# Shaping a minibinder for phosphoglycolate phosphatase

The target is a bacterial phosphoglycolate phosphatase.

Target sequence: MKEKKLVIFDFDGVIYNSEPLHFKSFNFALKSLELVITKEVYYETYCAYDDEGFFKNFLKDNEINHDDEFIGDLIKEKHSFFDENFDTETSMYHGSIGLIKELSKAYILGIGSGARREEIVRVLKREDLLSYFEEIVSSDETSYPKPNPETYILLLDRINETYQINPDECVVIEDTTKGVDAAKDAGMKCIGITNSVDRKFLNNADKVVDDYSEITIESLNNI

Starting binder sequence: MTISQRLRDAMRRAGFDDEEIARADRRWQRRRERLRARGFSDAEVAARLEAKEDRWERYYDPR

Folding the sequences together gives this model.
Amino acid sequence: MKEKKLVIFDFDGVIYNSEPLHFKSFNFALKSLELVITKEVYYETYCAYDDEGFFKNFLKDNEINHDDEFIGDLIKEKHSFFDENFDTETSMYHGSIGLIKELSKAYILGIGSGARREEIVRVLKREDLLSYFEEIVSSDETSYPKPNPETYILLLDRINETYQINPDECVVIEDTTKGVDAAKDAGMKCIGITNSVDRKFLNNADKVVDDYSEITIESLNNI
Amino acid sequence: MTISQRLRDAMRRAGFDDEEIARADRRWQRRRERLRARGFSDAEVAARLEAKEDRWERYYDPR
Repeated sequence: MKEKKLVIFDFDGVIYNSEPLHFKSFNFALKSLELVITKEVYYETYCAYDDEGFFKNFLKDNEINHDDEFIGDLIKEKHSFFDENFDTETSMYHGSIGLIKELSKAYILGIGSGARREEIVRVLKREDLLSYFEEIVSSDETSYPKPNPETYILLLDRINETYQINPDECVVIEDTTKGVDAAKDAGMKCIGITNSVDRKFLNNADKVVDDYSEITIESLNNI
Repeated sequence: MTISQRLRDAMRRAGFDDEEIARADRRWQRRRERLRARGFSDAEVAARLEAKEDRWERYYDPR
């Protein structure tokens, strides 16, 4: 077992939960069409889409004629509501803040995320956590989403501007199958946390935990 | 100065206080010292950290 030097956090589903606000924001935009989506249908059918994919598929499924301009207008309304409510309607995963602070005493920390840089930084500044991270990779800087390892490879490249860390000295904390696969394809170790999917969907990870208290210096060094 | 004026200005615009800025200054100083200990010249250290400062400006003040 190799001593670990870098702990990399995914953002959504590990540090921060924005999905309830996405749901509310879609319903806000759909209100102008006198449509509503239930929480159950959203999470079962639509939550995996990006914003354009959501509106296109939802309108198609509801037999509403539309063109690209119509979709663009709905996206604009959704983004406006999302941005207006961001600071009051999103929450941290409990245990994540304490974990970040504790691990920063022993490890270099980074973030590798499919979220936009503005969103990540906004949350981190709100919670006074920005300075704990050496680098952040967001969707703004990558060409390929997870499960492509690009996010984690680029993050390590940026960290190595001032360090000399090998991939097998890195541990990624992830909540999705695609995120675990990205980390493993980058040559890194991975802890899956059961915030989003059942344990069986994280079985490619080196370790799966249900609680942040299970992530310790000892447990990180044993994987 | 161990961080650039543009980065210090970006931090002030984004609402960071003097203690936070002083901590950032010490972090940048430690980064330079680490690179010097690896044998990089002053010019090489400045070049390697310029891109990192560009990114950190956007982390502090993403617009």

All structures and binding effects described here are computed rather than measured.

## 1. R31N and Y59R

The binder's R31 forms a salt bridge with target E134, while its Y59 lies against target R117, V121 and I136 and hydrogen-bonds to E135. What do R31N and Y59R do?

They are expected to hurt, so the starting design remains the template for the next mutant. N31 loses the salt bridge, and R59 finds new backbone partners but leaves R117, V121 and E135. Arginine may be a poor substitute for a ring on this partly hydrophobic patch, though either replacement could be responsible.

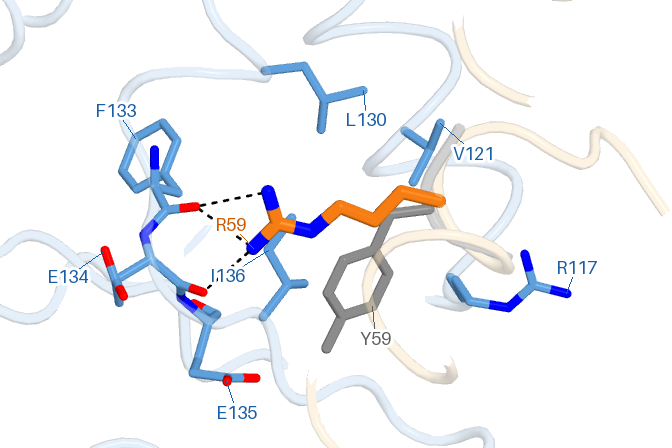
Y59R, with the old side chain in gray, the new one in orange, and target residues including V121, E135 and I136 in blue. Only one of the repeated predictions is pictured each time, with dashes for its possible hydrogen bonds; some don't hold up in repeat predictions, and the text doesn't count them.

## 2. F16Y and R58K

Binder F16 rests on target K125, and binder R58 sits near the target's similarly charged R117. How do the conservative replacements F16Y and R58K fare?

The calculation favors this mutant, which becomes the template. Y16 keeps the K125 contact, and K58 now packs against R117. Lysine may fit more comfortably beside that arginine, but its contribution is not isolated.

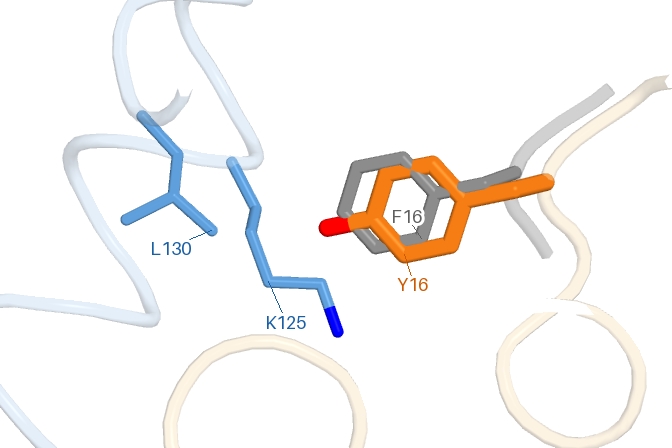
F16Y beside target K125 and L130.

## 3. A14Y and K58Y

What if A14Y and K58Y put rings where alanine grazes target K125 and lysine meets target R117?

The pair is predicted to diminish binding and is dropped. Y14 reaches target V121, K125 and L130, and Y58 stays on R117, but binder Y60 loses its backbone hydrogen bond to K125. The added bulk may displace neighboring contacts.

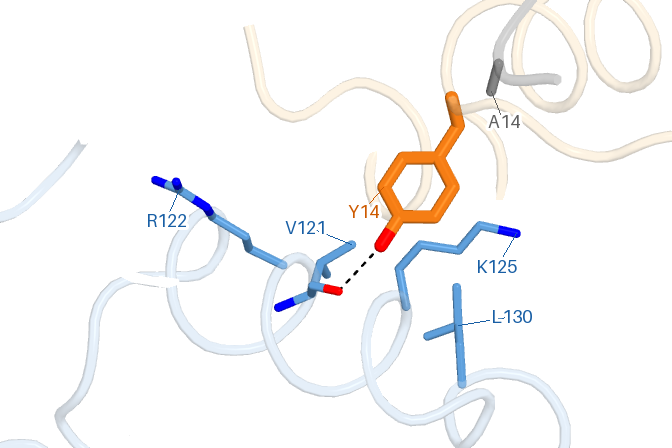
A14Y among target V121, R122, K125 and L130.

## 4. E20N and R34K

Binder E20 lies near another acid, target D128, while binder R34 leans on target T162 and Y163. Do E20N and R34K make a difference?

Predicted binding is essentially unchanged, and the template stays. K34 keeps both contacts, the like-charge pairing disappears, and binder R23 bridges to D128. Contacts lost by binder Y59 and Y60 may offset that gain.

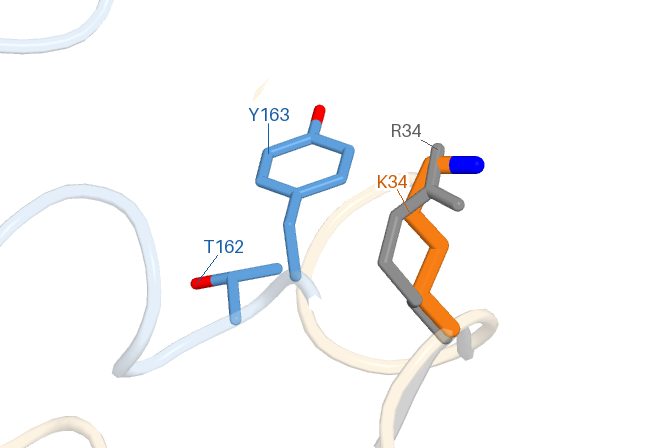
R34K next to target T162 and Y163.

## 5. A14G and A51R

Two binder alanines make only glancing contact, A14 with target K125 and A51 with target E161. What comes of A14G and A51R?

Together they are expected to help, and both enter the template. R51 forms a salt bridge with E161, the G14 backbone takes over from Y60 in bonding to K125, and binder R38 shifts onto the target backbone at N160, T162 and Y163. The new charge pair is a plausible contributor, though glycine may also matter.

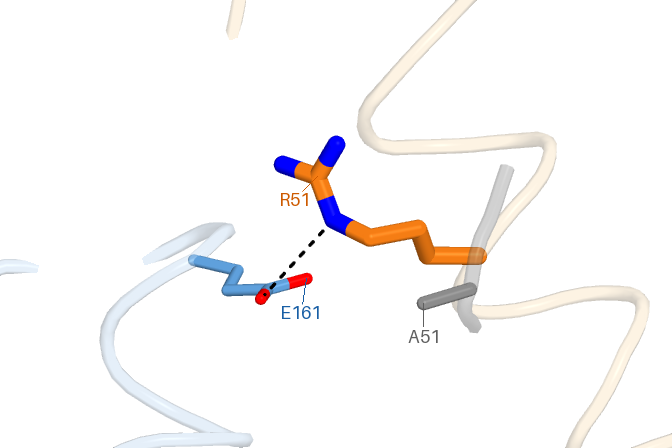
A51R alongside target E161.

## 6. L35R and P62F

Binder L35 brushes target E161 and T162, and P62, in the binder's tail, sits on target E118 and V121. How does the interface respond to L35R and P62F?

The mutant is strongly disfavored by the calculation and set aside. R35 gains a salt bridge to E161 and F62 reaches target R122, yet binder R38, R48 and W56 each lose a hydrogen bond to the target backbone. Those bonds may be worth more than the additions.

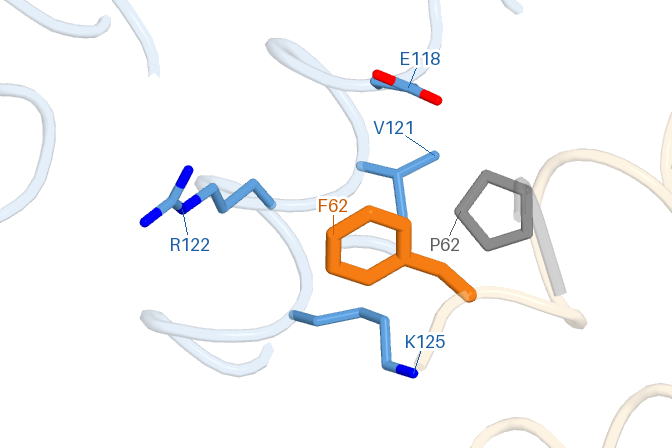
P62F with target E118, V121, R122 and K125.

## 7. G15T and Y60H

G15, in a binder loop, skims target K125, while Y60 in the third helix covers target L130. What follows from G15T and Y60H?

They are predicted to diminish binding sharply and are not kept. No reliable bound arrangement emerges, so contacts cannot explain the result. Histidine may be too polar for the leucine, or threonine may strain the loop.

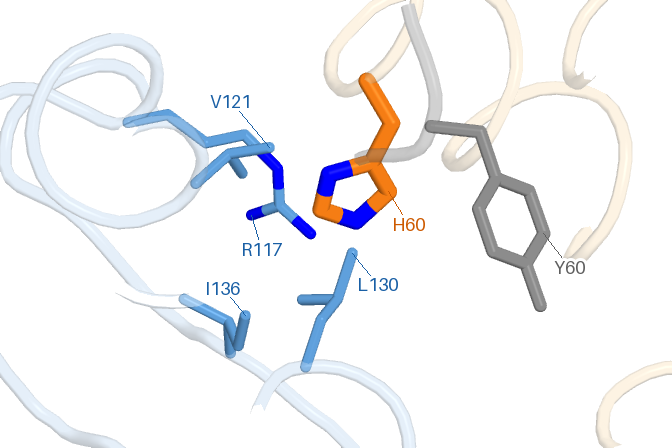
Y60H near target R117, V121, L130 and I136.

## 8. L35K and Y60I

What about L35K, at the fringe of target E161 and T162, combined with Y60I, which replaces the ring on target L130?

This pair is expected to hurt badly, leaving the template as it is. The binder cannot be placed with confidence. If position 60 is the cause, hydrophobicity alone is not enough there.

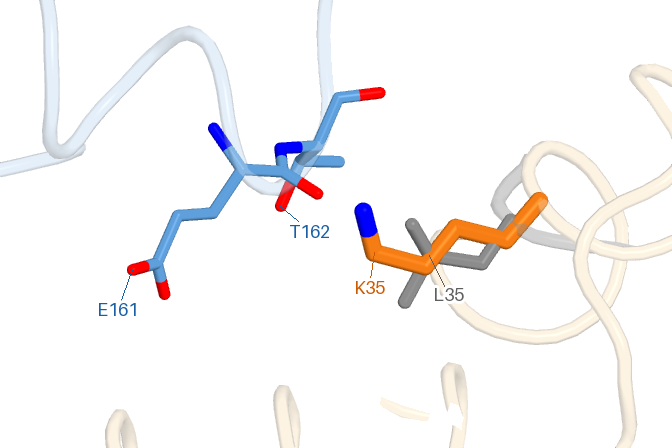
L35K laid onto the template's pose, by target E161 and T162.

## 9. R48E and Y59A

Binder R48 hydrogen-bonds to the backbone of target E161, and binder Y59 spans target R117, V121, L130 and I136. Where do R48E and Y59A lead?

The calculation heavily disfavors them, and they are discarded. The binding geometry is uncertain, but both are suspect: glutamate brings negative charge toward an acidic residue, and alanine removes a broad packing surface.

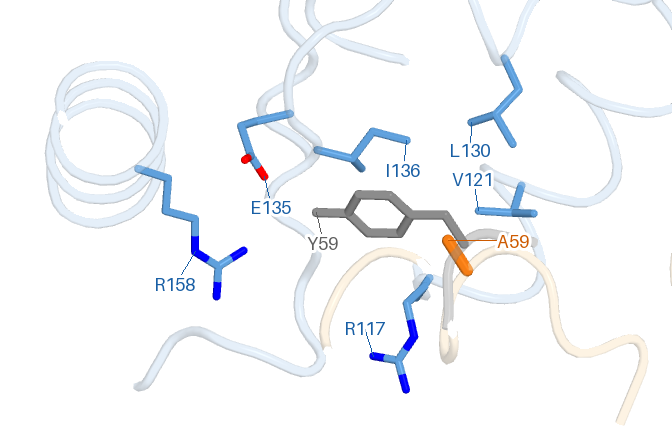
Y59A overlaid on the template's pose, with target residues including V121, L130, E135 and I136.

## 10. G15I and R31H

Binder G15 hardly meets target K125, whereas binder R31 pairs with target E134. What is the effect of G15I and R31H?

They are expected to hurt, so neither is retained. H31 hydrogen-bonds to E134 and contacts target T162 and Y163, while I15 gains nothing. A branched side chain may suit this loop less well than flexible glycine.

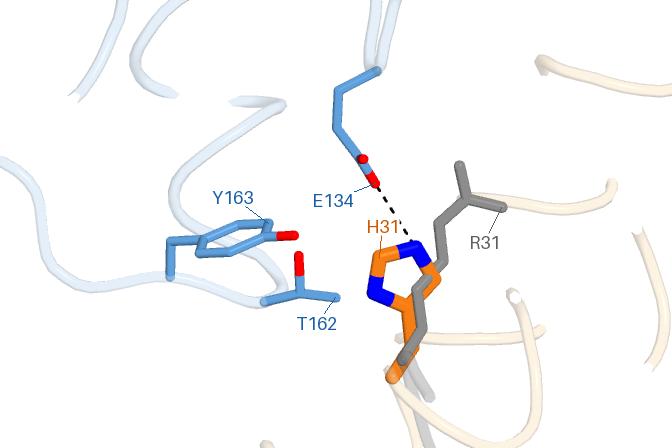
R31H amid target E134, T162 and Y163.

## 11. G15I and Y60V

How does G15I, at the edge of target K125, behave alongside Y60V, which shortens the side chain resting on target L130?

This mutant is predicted to diminish binding greatly and is rejected. I15 makes no lasting contact, and V60 scarcely reaches L130. Since the previous mutant shares G15I, the steeper decline points toward the missing tyrosine.

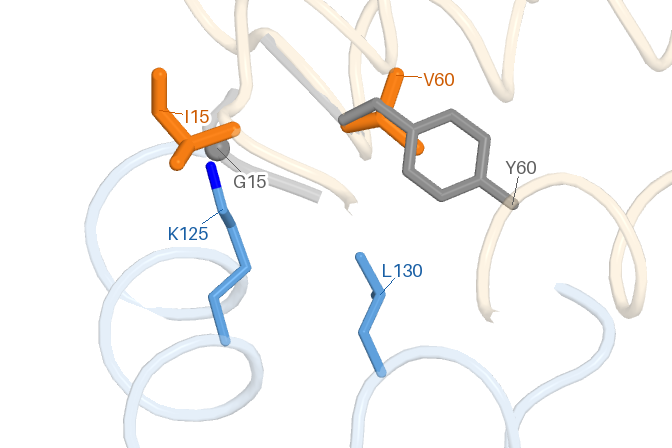
Y60V and G15I with target K125 and L130.

## 12. R38L and R48N

Between them, binder R38 and R48 hydrogen-bond to the target backbone from N160 to Y163. What happens with R38L and R48N?

The pair is expected to hurt severely, and the template stands. No dependable complex is predicted. Leucine's side chain cannot donate hydrogen bonds and asparagine has less reach, so the hold on this stretch probably suffers.

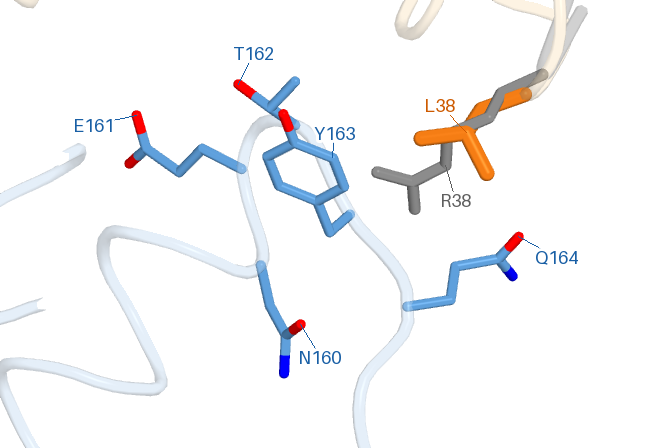
R38L superimposed on the template's pose, beside target N160 through Q164.

## 13. R55K and P62V

Binder R55 forms salt bridges with target E135 and E161, and binder P62 touches target E118 and V121. How do R55K and P62V compare?

The calculation disfavors them, so they go no further. V62 preserves the packing and K55 keeps E135, but both position 55 and binder R51 lose their bridges to E161. Arginine's broader tip may support this network better.

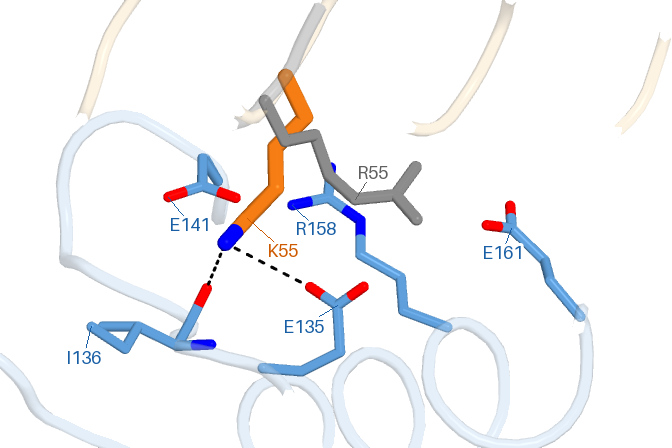
R55K with target residues including E135, I136, R158 and E161.

## 14. R31Y and V45T

Binder R31 bridges to target E134, while binder V45 has no consistent target contact. What do R31Y and V45T bring?

They are predicted to boost binding, and the template adopts both. Y31 hydrogen-bonds to E134 and packs against it and target T162. Binder R27 now supplies a salt bridge to E134 and bonds to the target backbone at S131 and F133. T45 stays out of contact, making tyrosine the likelier, though unproven, cause.

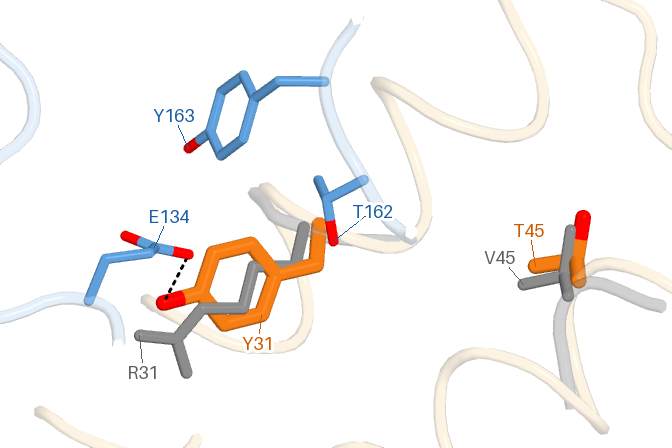
R31Y and V45T, shown with target E134, T162 and Y163.

## 15. Y16D and Y60W

The binder's Y16 lies against target K125, and its Y60 against target L130. How do Y16D and Y60W play out?

The mutant is strongly disfavored by the calculation and is not carried forward. W60 retains L130 and adds target S131, but D16 loses K125 despite their opposite charges. A ring along the lysine's hydrocarbon stem may matter more than charge, or tryptophan may be too large.

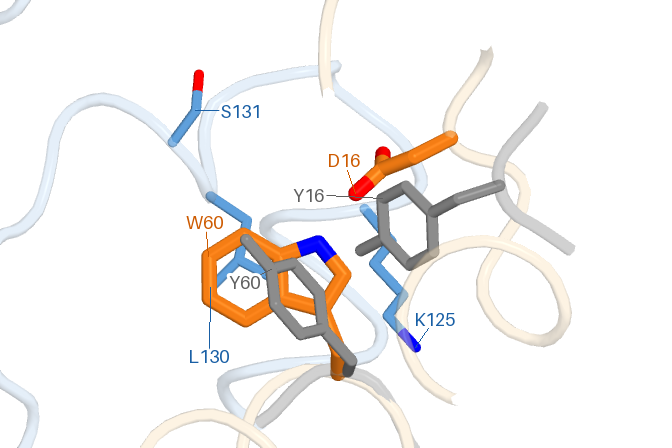
Y60W and Y16D near target K125, L130 and S131.

## 16. R27K and R48Y

Binder R27 engages target S131, F133 and E134, and binder R48 bonds to the backbone of target E161. What results from R27K and R48Y?

They are predicted to diminish binding substantially, so the template is unchanged. K27 only grazes those partners, and Y48 touches E161 without the hydrogen bond. Both sites seem to depend on arginine's long reach and multiple donors.

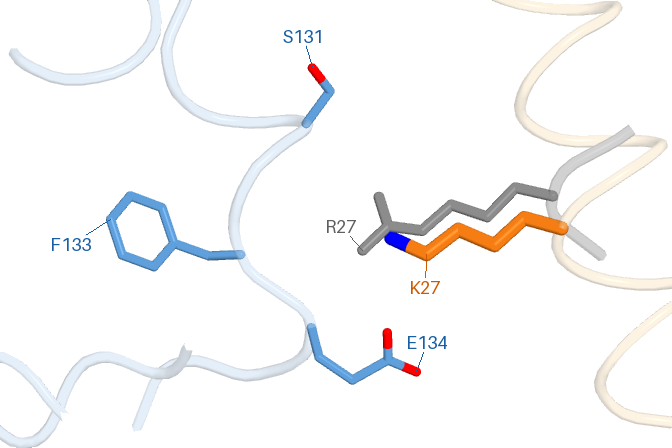
R27K beside target S131, F133 and E134.

## What this target wants

The best design is mutant 14, which carries A14G, F16Y, R31Y, V45T, A51R and R58K and is predicted to bind far better than the start.

Final binder sequence: MTISQRLRDAMRRGGYDDEEIARADRRWQRYRERLRARGFSDAETAARLERKEDRWEKYYDPR

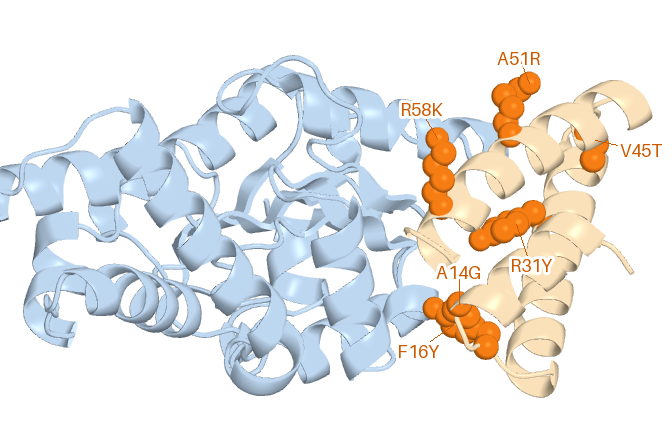
The final complex, with the target in pale blue, the binder in pale orange, and side chains that differ from the start as orange spheres.

The predictions favor positive side chains facing the target's E134, E135 and E161, supplied by binder R27, R51, K52 and R55. They also favor arginines that reach the target backbone, at binder positions 27, 38 and 48.

Aromatic residues provide much of the modelled packing: binder W56, Y59 and Y60 around target L130, Y16 on target K125, and Y31 on target E134 and T162. The favored binder also has glycines at 14 and 15 and proline at 62.

Because the replacements come in pairs, individual preferences remain inferences. Still, the predictions argue against replacing the binder's Y59 or Y60, putting branched residues at position 15, or adding bulk at the expense of existing hydrogen bonds to the target backbone.